A binder for this site on a bacterial polymerase nucleotidyl transferase domain-containing protein faced a mixed chemical problem. The largely helical surface places exposed leucine, phenylalanine and valine side chains, which favor burial, beside charged and polar groups, which need water or a partner. All structures and effects on binding described here were computed, and none was tested experimentally.

Target sequence: METISAVGSLEDLIDTIRVEKAALADQYAIRSLGVFGSFVRGEAAAESDLDLLVEFSTPPTLFEFVRLQNELSDRLGLKVDLVMKSALKPTIGKQILEEVILI

Starting minibinder, 72 residues: SPEKPWSDLTPAEQAKADEYGKELMEAAAERGLSYEKAEAFAKALYRLVVRDGEIGKIDEVYEEVKRRAQQQ

Backbone model:
């Protein structure tokens, strides 16, 4: 009871994200979507944001990007922090790219 | 309540929001807004139009952005 397997919860979360990615991919031209951050590192707390890394085949407007972030949050029931792979800075981006789990 | 989802908008409201969102972001990009400012503006626009259900205020925001762009 003290610990819940982060792997089991993460795999269920990934499956749910995969469903939502499939539902939204054409509308938003999503090329890839991955999970990173505290959920992947097993450090997630009850209030942790869900960090998602996204690539687009056709760049969205910032409004479309913000809408996608909100739609994912609404559909997943978690606060999603959506990050564009193209916007990663080299230093912080190295850690993200090393840990990301592609959906 | 700020929790209204995108699906609460009618198709016509969704189309208007998308049109203004695209036009505002293009105008911001043309004016060289920092990414941080442009993102904050996009979040504010989404909140006003979708979460708060205040589609009428998007016209005010849109006109103000256009006015400022013409002054520069």

Each mutant was compared with the reference, the best design up to that point, beginning with this minibinder.

## Mutant 1: G21Y

G21Y was predicted to weaken binding greatly. The glycine, in binder helix 1, lay at the edge of contact with target F63, and with tyrosine the binder could not be placed reliably. There may have been no room for a ring.

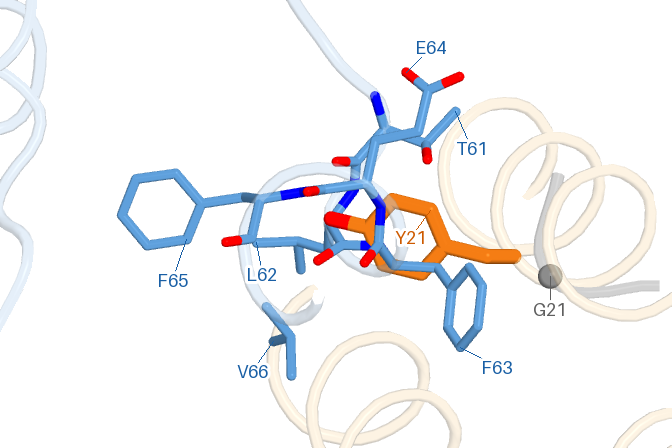
G21Y laid onto the reference pose, with the old residue in gray, the new in orange and target residues T61 through V66 in blue. Throughout, dashed lines are the polar contacts of just the one model drawn; some don't hold up in repeat predictions, and the text doesn't count them.

## Mutant 2: M25R

Predicted affinity decreased sharply with M25R. The helix 1 methionine had rested against target T61 and L62, whereas the mutant had no well-defined binding mode. A long, positively charged side chain probably suited this spot poorly.

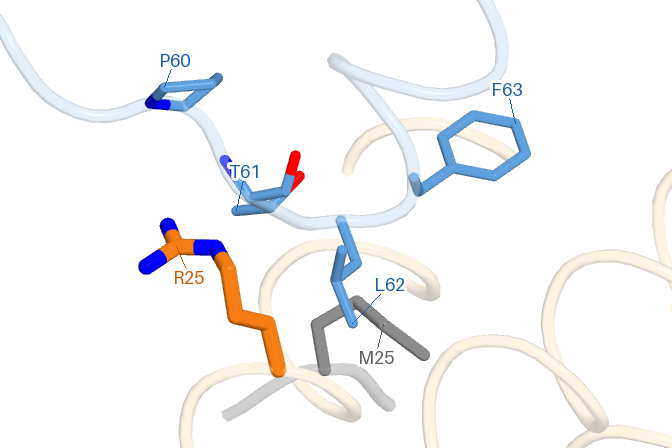
M25R laid onto the reference pose, near target P60, T61, L62 and F63.

## Mutant 3: Y46I, R51K

Together, Y46I and R51K were expected to hurt binding badly. In helix 2, Y46 had covered target F63, V66, R67 and N70, while R51 hydrogen-bonded to target N70 and formed a salt bridge with target D74. The mutant's placement was uncertain, suggesting that hydrophobicity and charge alone could not replace this pair.

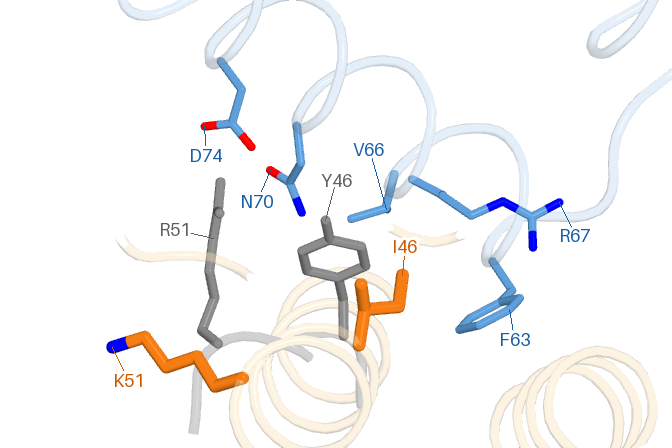
Y46I and R51K with target F63, V66, R67, N70 and D74.

## Mutant 4: K22M, R51I

The mutant carrying K22M and R51I was predicted to bind much more weakly, and no reliable complex emerged. K22 in helix 1 had only grazed target T61, so losing the polar bonds of R51 was the likelier cause, although neither swap was tested alone.

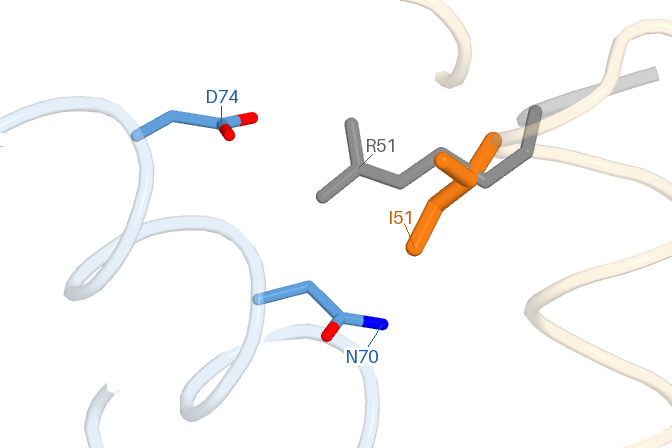
R51I beside target N70 and D74.

## Mutant 5: D18V, G21Y

Combining D18V with G21Y caused a large decrease in predicted affinity. Valine could not form the salt bridge between helix 1 D18 and target R67, and the binder's position was again unresolved. Because G21Y alone had done similar damage, the effect of D18V remained unknown.

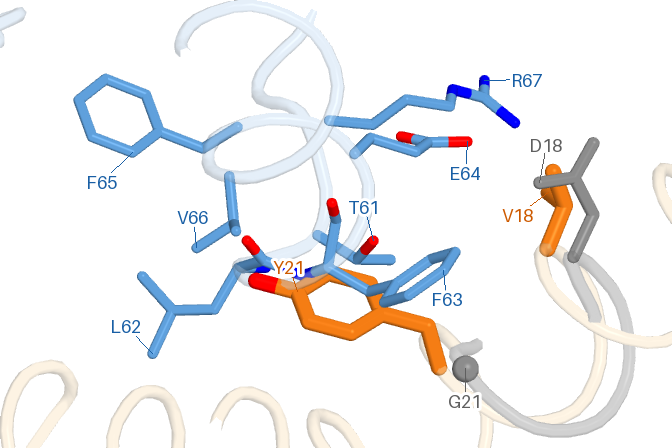
D18V and G21Y laid onto the reference pose, near target T61 through R67.

## Mutant 6: E39L

E39L was predicted to strengthen binding. The helix 2 glutamate had scarcely reached target L62, whereas leucine settled against target L62 and F65. A nonpolar side chain probably matched this hydrophobic patch better than a carboxylate. This mutant became the reference.

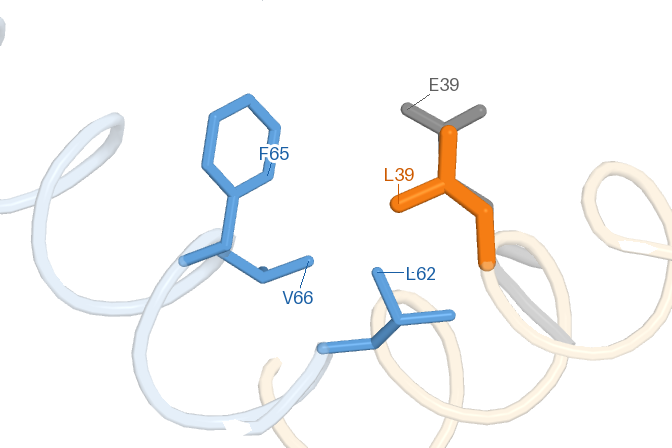
E39L with target L62, F65 and V66.

## Mutant 7: Y35H, R51S

Y35H with R51S was predicted to weaken binding substantially. Y35 in helix 2 had lain against target L62 and M84, and R51 had engaged target N70 and D74. The mutant gave no dependable arrangement, and either smaller side chain could have been responsible.

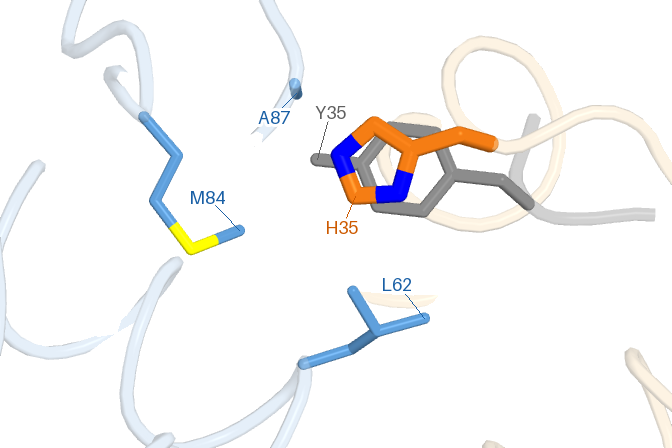
Y35H near target L62, M84 and A87.

## Mutant 8: L45F, V65I

Predicted affinity increased greatly with L45F and V65I. Position 45 in helix 2 contacted target F63 before and after, while binder position 65 in helix 3 made no persistent target contact. Binder W6 and A17 lost their packing against target F63. Aromatic pairing or a firmer binder core might have helped, but the contacts did not explain so large a gain. Both swaps entered the reference.

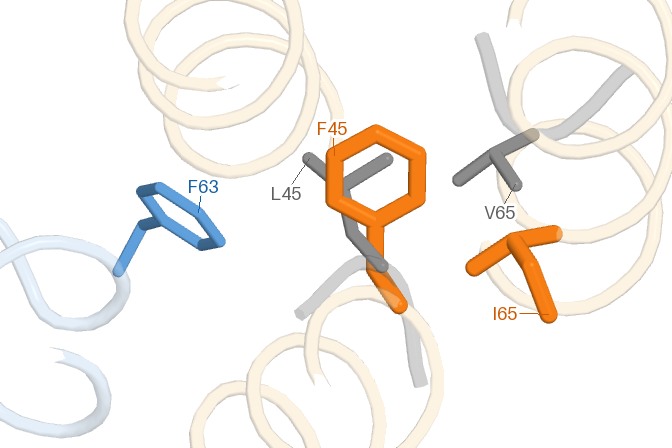
L45F and V65I with target F63.

## Mutant 9: A69I

A69I left predicted affinity about the same. Neither side chain at this helix 3 position held a target contact, although binder W6 regained its contact with target F63. The reference was retained.

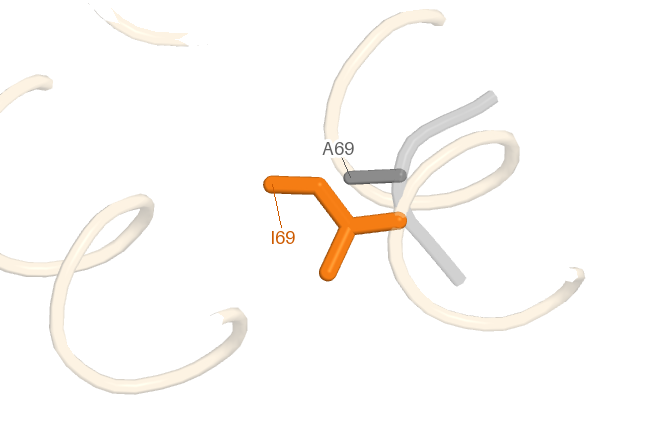
A69I, with no target residue close enough to be drawn.

## Mutant 10: M25D, F45M, A69I

With M25D, F45M and A69I, the binder was predicted to bind more tightly. M25 had contacted target L62; aspartate met both target T61 and L62 and hydrogen-bonded to the L62 backbone. Short carboxylates suit exposed backbone amides near the start of a helix, which may explain the gain, though the swap was not isolated.

M45 kept the contact with target F63, and binder W6 and A17 returned to that ring. Binder D18 also came near the like charge of target E64. This mutant became the reference.

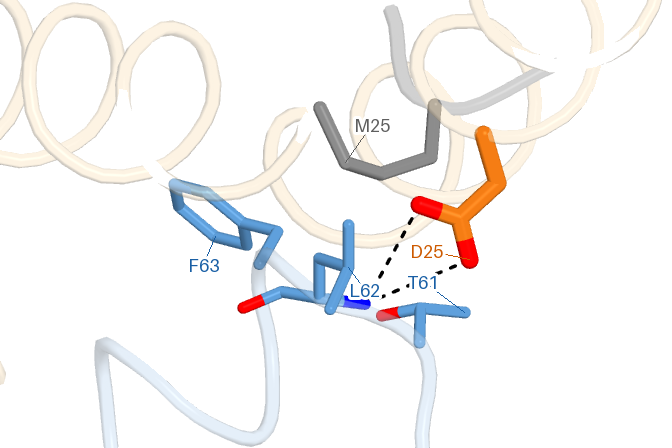
M25D beside target T61, L62 and F63.

## Mutant 11: D18I, A42N

D18I with A42N was expected neither to help nor to hurt. Isoleucine gave up the salt bridge to target R67 but removed the like-charge pairing with target E64. In helix 2, N42 kept alanine's contact with target L62 and added packing and a backbone hydrogen bond at target F63. Binder R51 gained a bond to the target N70 backbone, while D25 lost its packing against target L62. These changes may have canceled out, and the reference stood.

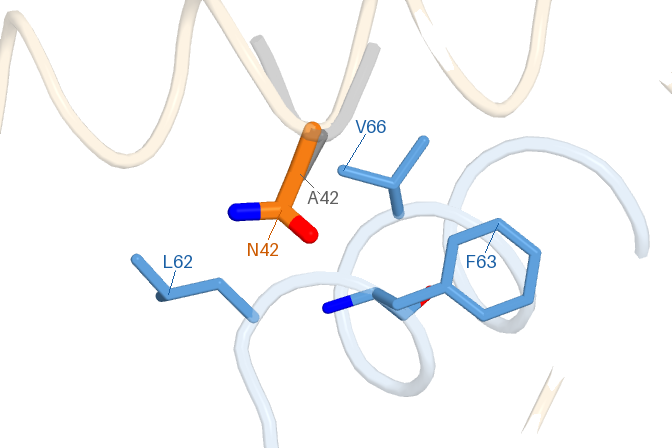
A42N with target L62, F63 and V66.

## Mutant 12: D18W, D25S, A42L

D18W, D25S and A42L together sharply decreased predicted affinity. W18 only skimmed target E64 and R67, and S25 lacked the hydrogen bond to target L62. Although L42 added contact with target F63, binder R51 no longer lay against target N70. Lost polar bonds or crowding by the larger side chains could have been responsible.

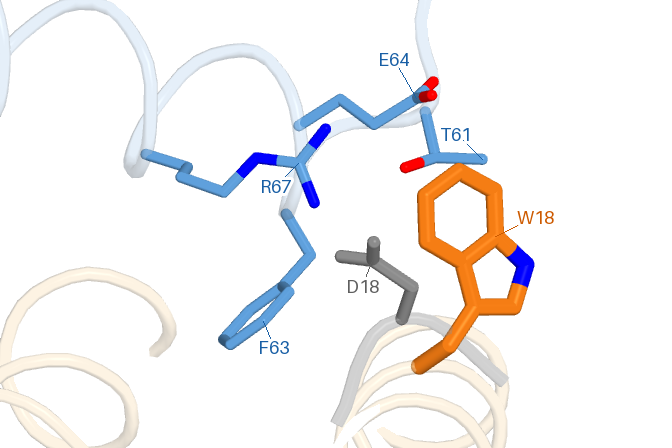
D18W near target T61, F63, E64 and R67.

## Mutant 13: D18L, D25G, A38R

Predicted binding was essentially unchanged by D18L, D25G and A38R. L18 traded the charge interactions for contact with target F63, G25 lost touch with the target, and R38 in helix 2, like alanine, only brushed target L62. Binder K22 gained contact with target T61. New packing may have offset the lost backbone bond, which was apparently dispensable here. The swaps were not kept.

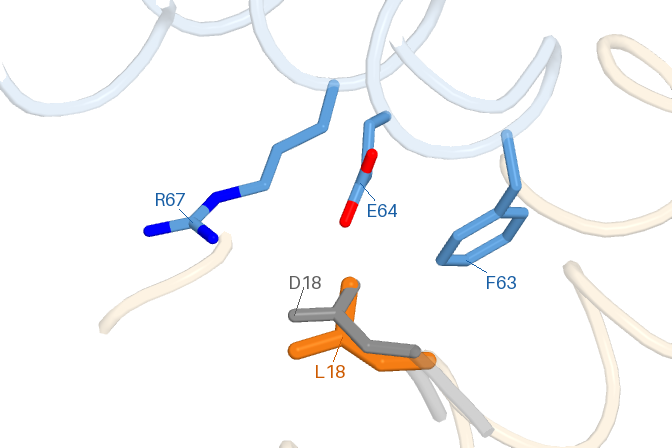
D18L with target F63, E64 and R67.

## Mutant 14: Y35L, Y46Q, R51N

Y35L, Y46Q and R51N were jointly predicted to weaken binding severely. L35 lost contact with target A87, Q46 no longer reached target N70, and N51 kept none of arginine's interactions with target N70 and D74. Releasing this polar end of the site probably contributed.

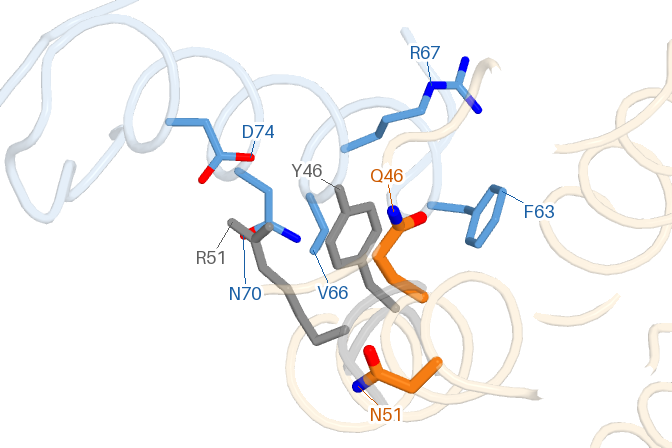
Y46Q and R51N with target F63, V66, R67, N70 and D74.

## Mutant 15: A38M, L39I, Y46Q

The combination of A38M, L39I and Y46Q was expected to hurt binding greatly. M38 and I39 both gained packing against target L62, and Q46 hydrogen-bonded to target N70 and the target R67 backbone. However, the unchanged binder R51 lost its hold on target N70 and D74. The tyrosine ring may have helped position that arginine, although the accompanying swaps left the cause uncertain.

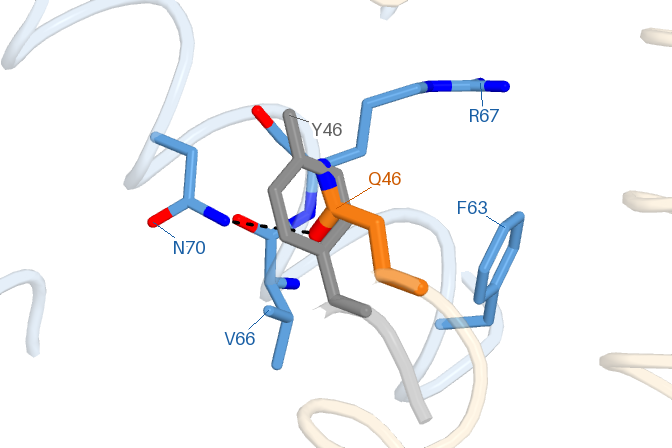
Y46Q beside target F63, V66, R67 and N70.

## Mutant 16: P5K

P5K had no appreciable effect on predicted affinity. The loop proline had made marginal contact with target D74; lysine lay against it without forming a salt bridge. This contact probably added little, and the swap was not kept.

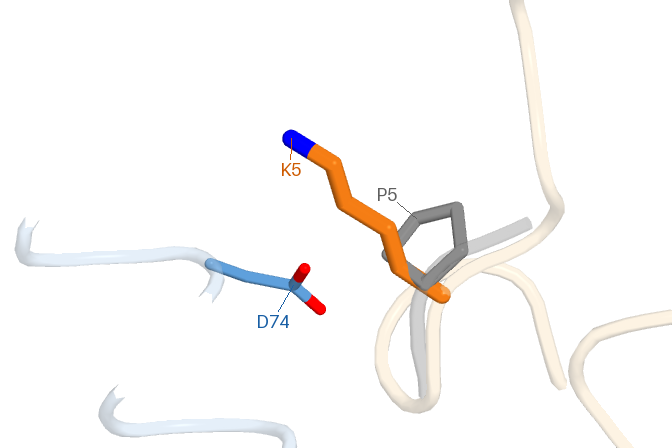
P5K near target D74.

## Mutant 17: K22R, Y35F

With K22R and Y35F, the binder was predicted to bind about as tightly as the reference, which was retained. R22 made fuller contact with target T61, while F35 kept target L62 and M84 but lost A87. The tyrosine hydroxyl therefore seemed unnecessary in this combination.

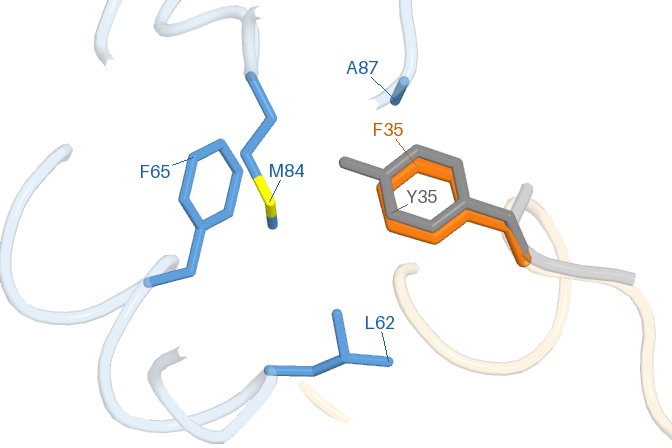
Y35F with target L62, F65, M84 and A87.

## The final design

Mutant 10 was the best overall and was predicted to bind far more tightly than the starting design, from which it differed by M25D, E39L, L45M, V65I and A69I.

Final sequence: SPEKPWSDLTPAEQAKADEYGKELDEAAAERGLSYEKALAFAKAMYRLVVRDGEIGKIDEVYEEIKRRIQQQ

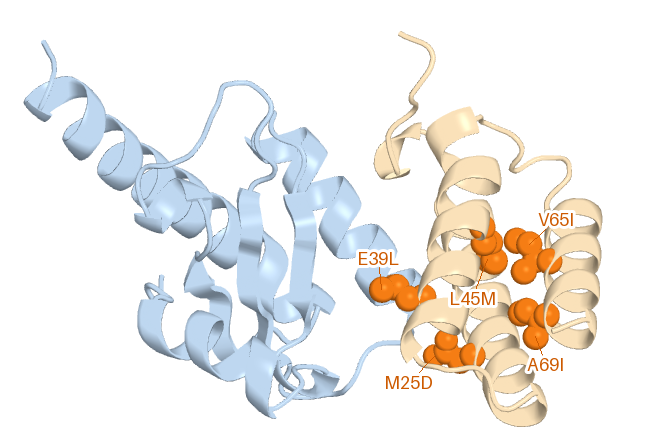
The final complex, with the target in pale blue, the binder in pale orange and side chains that differ from the start as orange spheres.

## What the predictions favored

The predictions favored nonpolar cover for the target's hydrophobic patch: an aromatic ring at binder position 35 over target L62 and M84, leucine at 39 against target F65, and methionine or phenylalanine at 45 against target F63. Binder W6, A17, A42 and K43 completed this surface. At the polar end, they favored keeping binder Y46 across the target helix and R51 against target N70 and D74. Every mutant altering either was predicted to bind far more weakly, although each carried several swaps.

Aspartate at binder position 25 suited the target L62 backbone but was replaceable in one combination, and position 18 tolerated leucine or isoleucine alongside other swaps. Isoleucines at binder positions 65 and 69 accompanied gains without steady target contact. The predictions argued against tyrosine in place of binder G21, arginine at 25, glutamate at 39, and new contacts gained at the expense of Y46 and R51.